The target is a NUDIX family hydrolase from Haloquadratum walsbyi.

Target sequence: MTEDHLCATVSVRGVLTDPHGQLIVVQRSSDRQWELPGGRLAPDEPPIRGLKRELIEETGISVAVETILCADSWINDRTQDRFAVYYTCSCETPESDVILSEEHIDCQWMSPSAVETVLCEKHMAAVRASLDTDVDLDDSTDQSGDTDVAMSLVTTQSPRSDE

Starting minibinder sequence: PPPPYDPDTLMAFLARHLDRATAPGRLVRRYLKSVLDIDVDDVLAAARAGDRDALLDLFDDDGDDFDAFVRFVRRLQ

Here is the predicted structure of the unmutated complex.
């Protein structure tokens, strides 16, 4: 019996913020686009271990993986099925202890406004979700209305105001 | 698929770099500690002694963690 199941390459990515509210981003050598650090899971690689590995490979930073921000699936421009999970992370090593590889991958800490100028919308949605979850969710009325946390879907697909 | 990584070559690499302040040495130490939760000093001691059995015993019994470690080290080279 053949079933029509999603078969996708899985990526994990992290939103890692320093004490000043800046986020770490990395630049791909292949097309020079900026992205949240992370990448594809290897076969049999648990997501949290894969994210920790990617952060070490790309930035040299050891992280604790905190919570899931959101997950999404899509079909890219090359008709490949993709799936991604985004996590918040915190540093286990000092931020000044960044170790860059010689792979032509730039790594920078950027303010949220600077990050918005360089990240694609999908990654920026995860950043926005992390900023919304900074609104005290561990206390008081845990369901303040209007939370946009963890909701790639809640966004209505209104046409962008191109006109 | 690439051939299995030679344990003696891995141990020589670890003995040479693991306690150094080079980028490869620091990244491997962080991976061992943060990803695998393996004592770096134990890995270094096994590598310096050339003790294959001691090195392998530090990783899980089914070899999955050792294989992951070898893949990580290969990415650094």

Every structure and binding effect described here is a computational prediction, not a measurement.

## Step 1: F72L

In the F72L variant, predicted recognition of the target is far poorer than in the starting design, which remains our reference. F72, on binder helix 5, lies against the target's R53, I56 and E57. Leucine may cover that patch less well, but the variant cannot be placed reliably on the target, so its contacts are unknown.

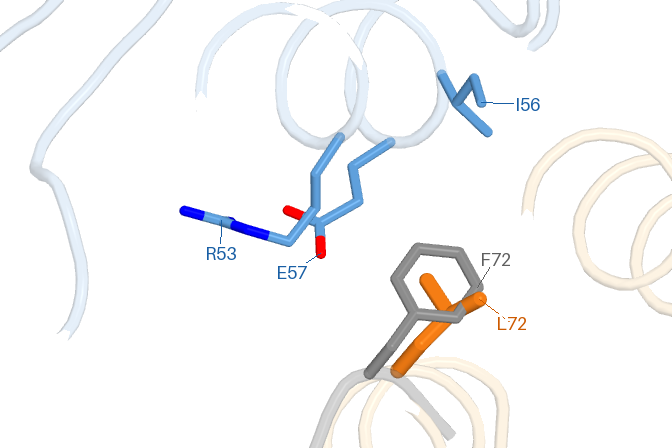
F72L near target residues R53, I56 and E57, with the old side chain in gray, the new one in orange and the target's residues in blue. In every panel, a dashed line is a polar contact in that particular model; the description keeps to bonds found in a majority of the models.

## Step 2: P4L and R75K

This binder, carrying P4L and R75K, is predicted to outperform the reference, and it becomes the new one. Loop position 4 makes no consistent contact with either side chain. On helix 5, K75 does what arginine did, forming a salt bridge with the target's E57 while sitting near the like-charged R53. The contacts don't explain the gain, and neither mutation can claim it alone.

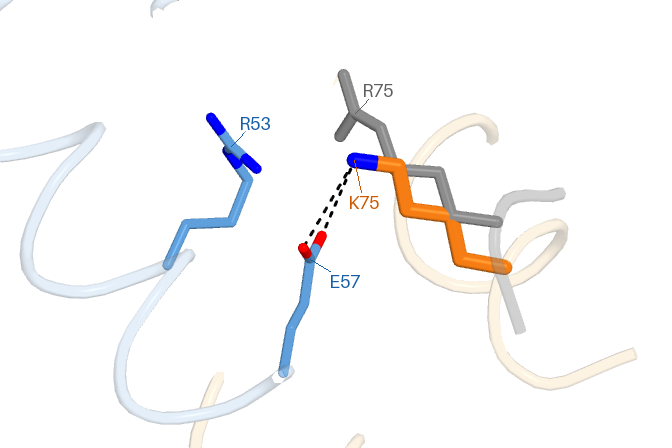
R75K beside the target's R53 and E57.

## Step 3: V35Y

V35Y probably leaves the binder holding the target far less tightly, so valine stays. V35, on helix 2, nestles against the target's R49 and K52, whose long hydrocarbon stems can suit a small nonpolar neighbor. The variant has no dependable bound structure, plausibly because tyrosine is too bulky for the space.

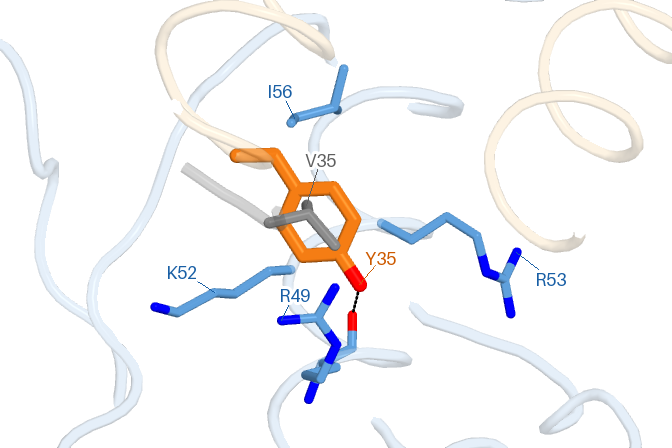
V35Y with the target's R49, K52, R53 and I56.

## Step 4: Y31F and L36E

Carrying Y31F and L36E, the binder is expected to bind far worse than the reference, and both are dropped. On helix 2, Y31 rests against the target's R53, while L36 only grazes its R49. The mutations remove a hydroxyl and put a charge in place of a hydrophobic side chain. No reliable binding mode emerges, and either could be responsible.

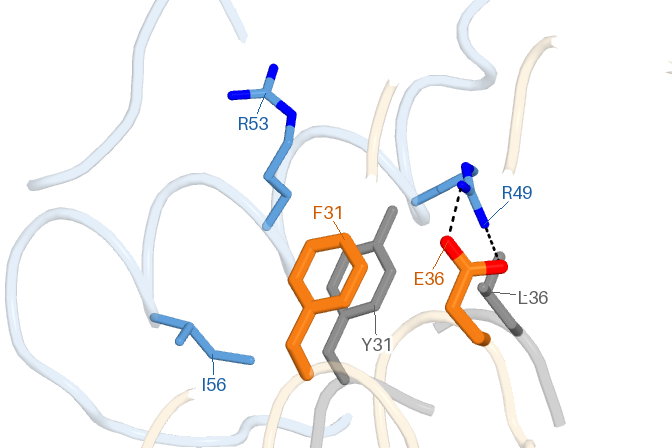
Y31F and L36E with the target's R49, R53 and I56.

## Step 5: L76Q

Under L76Q, predicted binding is essentially unaffected, and the reference stands. L76, near the end of helix 5, has no lasting contact with the target, and glutamine merely brushes the target's E57. The position seems too peripheral for the change in polarity to matter.

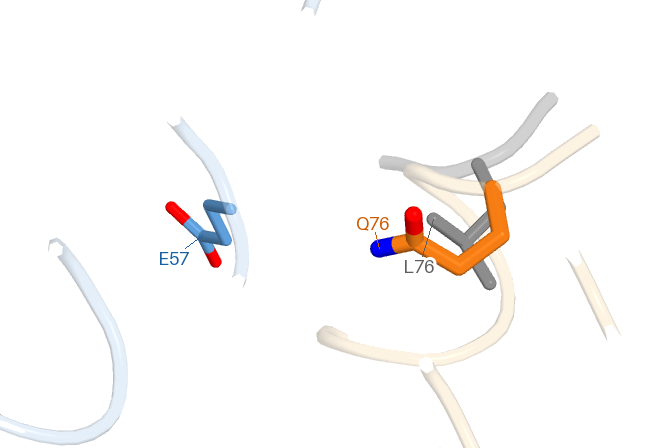
L76Q near the target's E57.

## Step 6: D65E

The D65E variant's affinity is estimated to be lower than the reference's, so aspartate stays. Either acid on helix 5 forms a salt bridge with the target's R49, but in the variant the binder's R26 loses touch with the target's I99. Glutamate's extra methylene may shift how the binder sits, even with the charge pairing intact.

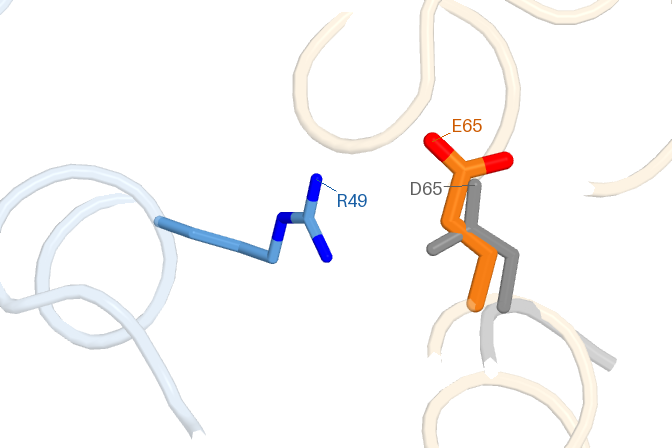
D65E beside the target's R49.

## Step 7: L27K

In the L27K variant, modelled recognition of the target improves, making this the new reference. L27, on helix 2, touches the target's I56 and I99. Lysine keeps those contacts, reaches G60 and adds hydrogen bonds to the backbone of the target's E57 and I99. It likely suits the site because its stem supplies nonpolar surface while its amino tip can donate to backbone carbonyls.

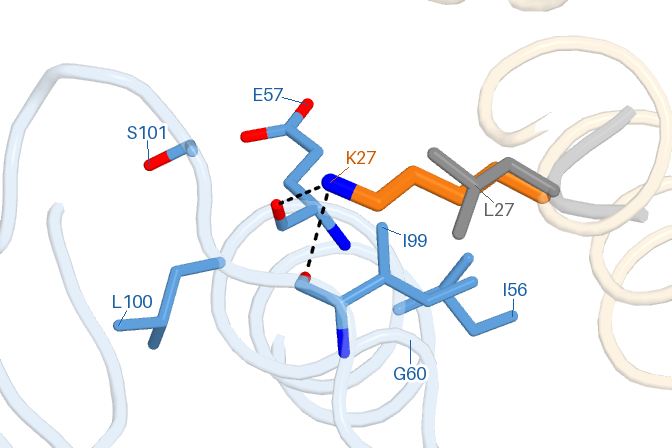
L27K among the target's I56, E57, G60, I99, L100 and S101.

## Step 8: R30A

With R30A, the binder is predicted to outperform the reference, and the mutation is carried forward. R30, on helix 2, touches the target's I56 and hydrogen bonds to the backbone of its G60. Alanine keeps only the I56 contact, but its neighbors adjust. The binder's A23 now meets the target's I99, and its R26 trades a salt bridge with the target's D97 for a hydrogen bond to that residue's backbone. Removing a long side chain may let the helix settle more snugly.

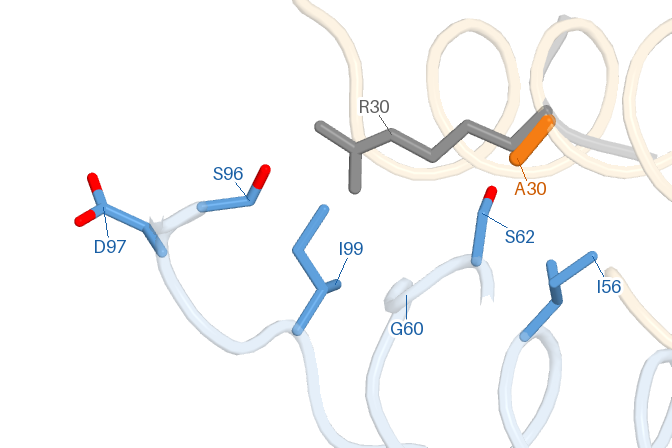
R30A with the target's I56, G60, S62, S96, D97 and I99.

## Step 9: F72W

F72W probably weakens the binder's hold on the target, so phenylalanine stays. Tryptophan lies against the same target residues, R53, I56 and E57. Its larger ring may fit awkwardly, though the contacts themselves show no cause for the loss.

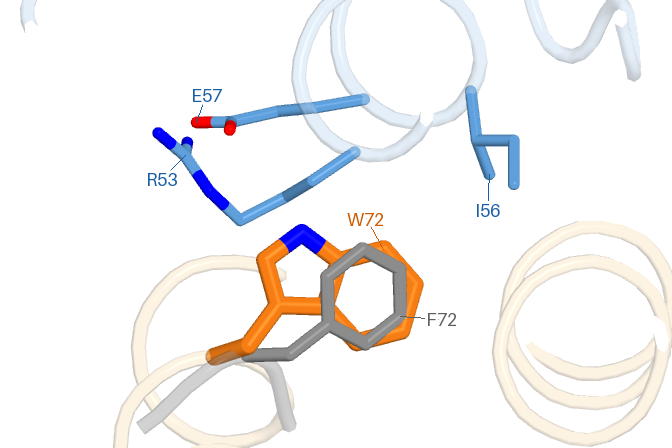
F72W against the target's R53, I56 and E57.

## Step 10: R26I and F72I

Carrying R26I and F72I, the binder is expected to bind much like the reference, and neither is adopted. R26, on helix 2, lies along the target's S96, D97 and I99, whereas I26 keeps only I99 and loses the backbone hydrogen bond to D97. I72 retains only the target's E57, and the binder's A23 leaves the target's I99.

That is surprising after F72L. The mutations might offset each other, or the improved reference might depend less on position 72. Either way, an aromatic ring there is not always required.

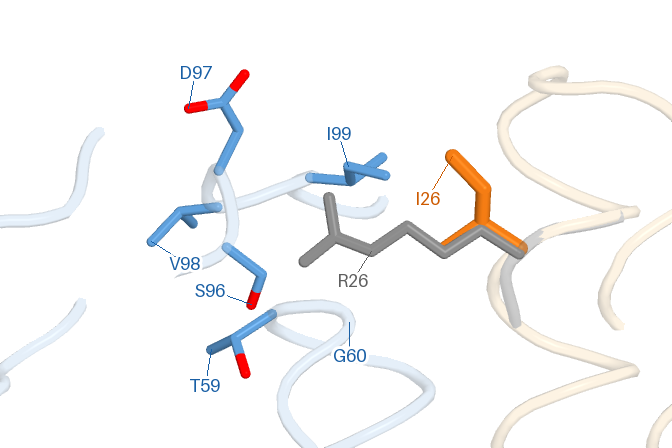
R26I with the target's T59, G60, S96, D97, V98 and I99.

## Step 11: K75R

Under K75R, computed binding is about the same, and lysine stays. Restoring arginine preserves both the salt bridge with the target's E57 and the proximity to its R53. The two bases look interchangeable here, which casts doubt on R75K as the source of the gain in step 2.

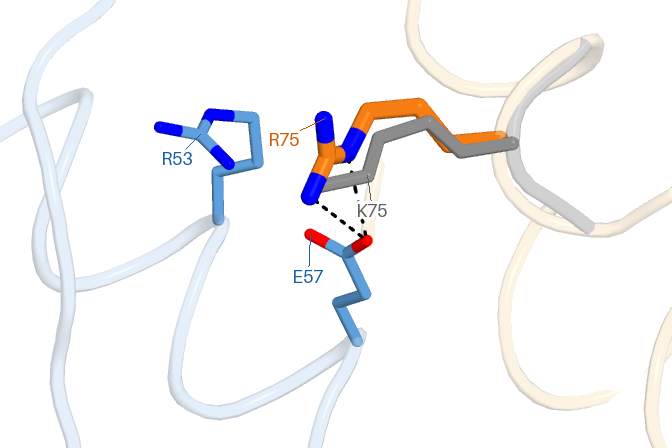
K75R beside the target's R53 and E57.

## Step 12: D64R

The D64R variant's affinity is estimated to be close to that of the reference, which is retained. D64, on helix 5, sits near the target's like-charged D44, and arginine turns that pairing into a salt bridge. It looks favorable on paper, but water may screen these charges enough that the reversal matters little.

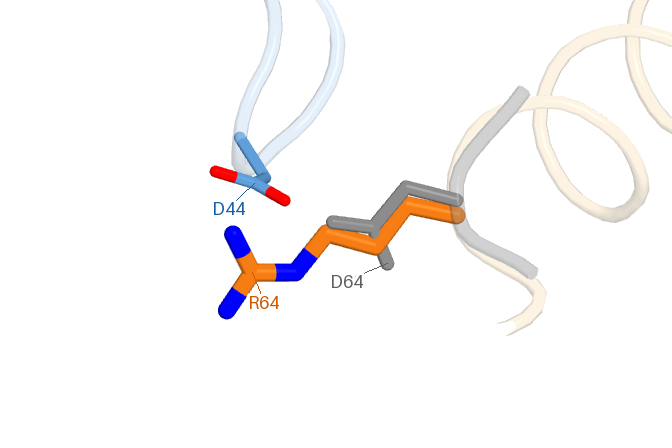
D64R near the target's D44.

## Step 13: L36F and K75M

In the variant with L36F and K75M, predicted recognition is poorer, and both are discarded. F36 makes fuller contact with the target's R49 than leucine did. M75 still touches the target's E57 but cannot form the salt bridge. Elsewhere, the binder's A23 loses the target's I99, and its R26 loses the hydrogen bond to D97. The missing charge is a plausible cause, but so is the added bulk at 36.

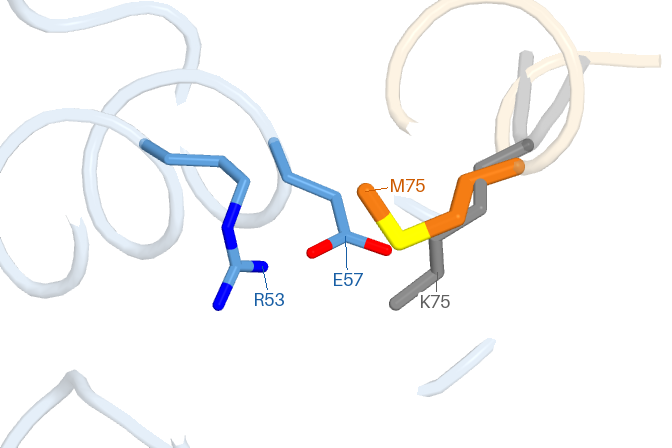
K75M beside the target's R53 and E57.

## Step 14: L76Q

Tried on the current reference, L76Q gives a binder predicted to match it, so leucine remains. As in step 5, glutamine makes only glancing contact with the target's E57, where leucine makes no steady contact. The intervening changes on helix 2 have not made this position sensitive to the swap.

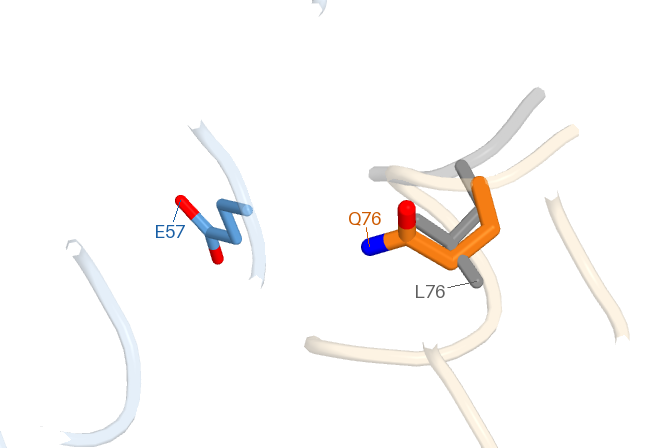
L76Q and the target's E57.

## Step 15: R26H

R26H probably leaves the binder holding the target about as tightly, and the reference is unchanged. Histidine gives up the target's S96 and D97, keeps I99, and instead touches G60 and hydrogen bonds to its backbone. The binder's A23 also slips off the target's I99. The new contacts may compensate, or the lost ones may simply be worth little.

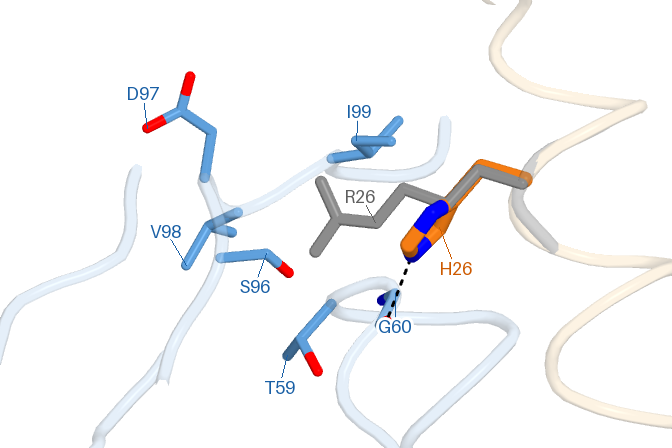
R26H with the target's T59, G60, S96, D97, V98 and I99.

## Step 16: Y31G

Carrying Y31G, the binder is expected to bind far worse, so tyrosine stays. Glycine removes the ring that lies against the target's R53 and also tends to destabilize helices. Either effect could explain why no trustworthy bound structure is found. Unlike step 4, this loss belongs to position 31 alone.

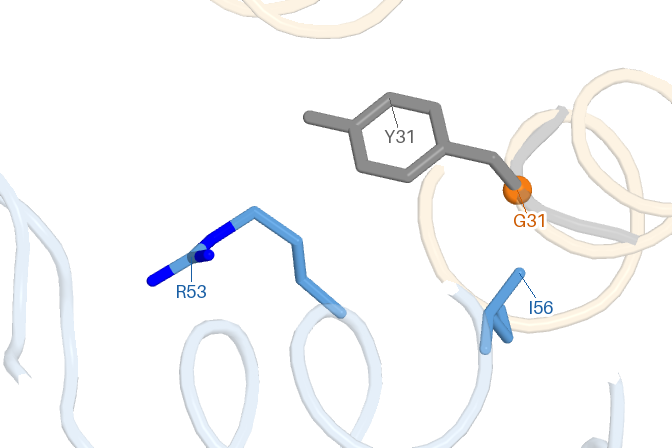
Y31G, laid onto the earlier design's pose, with the target's R53 and I56.

## Step 17: R26K

Under R26K, predicted binding is effectively unaffected, and arginine is kept. Lysine touches only the target's I99, giving up S96 and D97 along with the backbone hydrogen bond. Every side chain tried at position 26 on this reference reaches I99, and arginine's additional contacts appear dispensable.

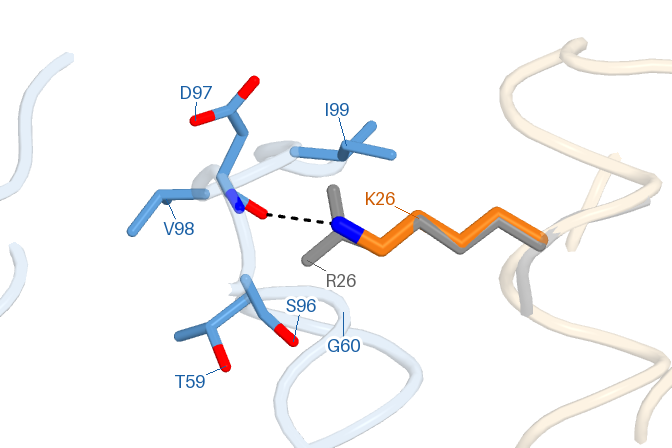
R26K with the target's T59, G60, S96, D97, V98 and I99.

## Step 18: K27L

The K27L variant's affinity is estimated to be far lower than the reference's, so lysine stays. Leucine still meets the target's I56 and I99, but loses E57, G60 and the backbone hydrogen bonds. The binder's A23 also parts from the target's I99. This reversal supports the reading of step 7, that lysine's polar tip helps anchor helix 2.

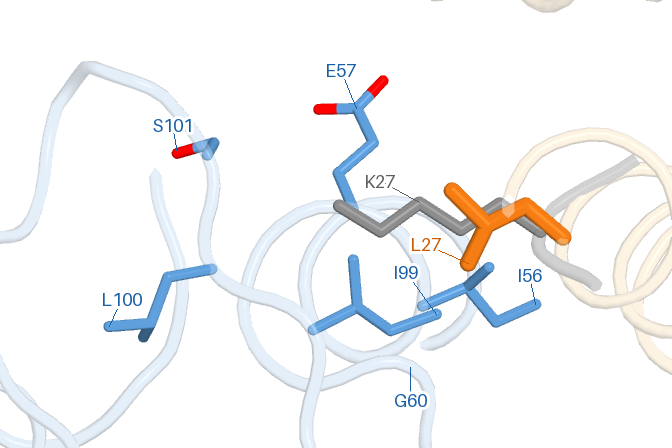
K27L among the target's I56, E57, G60, I99, L100 and S101.

## Step 19: A23T and D64R

In the variant with A23T and D64R, modelled recognition is about equal to the reference's, and neither is carried forward. On helix 2, threonine touches the target's I99 as alanine did, and R64 again pairs with the target's D44. The binder's R71 picks up the target's A42, while its K27 loses the target's G60. Since D64R alone changes little, threonine seems tolerated too.

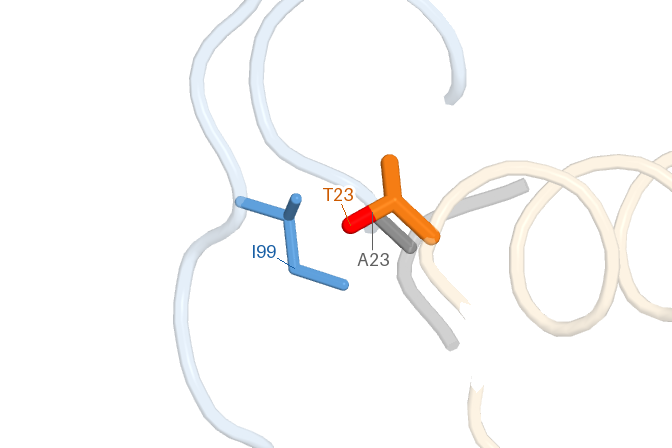
A23T beside the target's I99.

## What this target wants

The best design is the reference from step 8. It carries P4L, L27K, R30A and R75K, has a confidently modelled interface, and is predicted to bind far better than the starting design.

Final sequence: PPPLYDPDTLMAFLARHLDRATAPGRKVRAYLKSVLDIDVDDVLAAARAGDRDALLDLFDDDGDDFDAFVRFVRKLQ

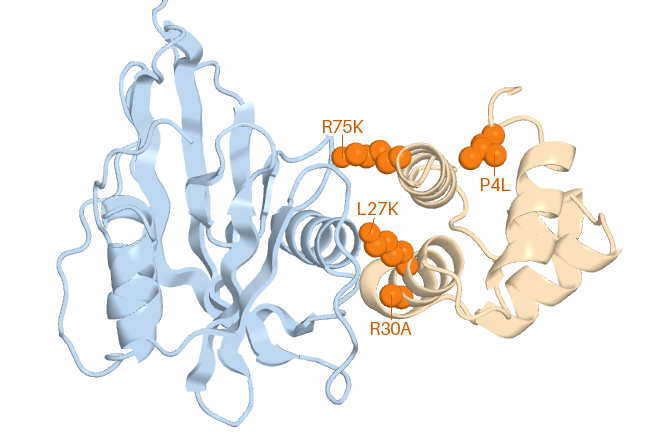
The whole final complex, with the target in pale blue, the binder in pale orange and the side chains that differ from the start as orange spheres.

On binder helix 2, the predictions favor lysine at 27, reaching past the target's I56 to the backbone of E57 and I99, and a small alanine at 30. They also favor keeping Y31 against the target's R53 and a compact V35 against its R49 and K52. The binder's S34 hydrogen bonds with the target's K52 and E92, but is never varied.

On helix 5, they favor the short acid D65 opposite the target's R49. Phenylalanine is the safest choice at 72, although isoleucine is tolerated alongside R26I. Either lysine or arginine at 75 can pair with the target's E57. Binder positions 23, 26, 64 and 76 accept the substitutions tried with little predicted effect.

The predictions argue against leucine at 27, glycine at 31, tyrosine at 35, glutamate at 65, and leucine or tryptophan at 72. The pairs Y31F with L36E and L36F with K75M are also best avoided. Overall, the modelled interface seems to reward a close fit and well-placed backbone hydrogen bonds more than extra bulk or an added salt bridge.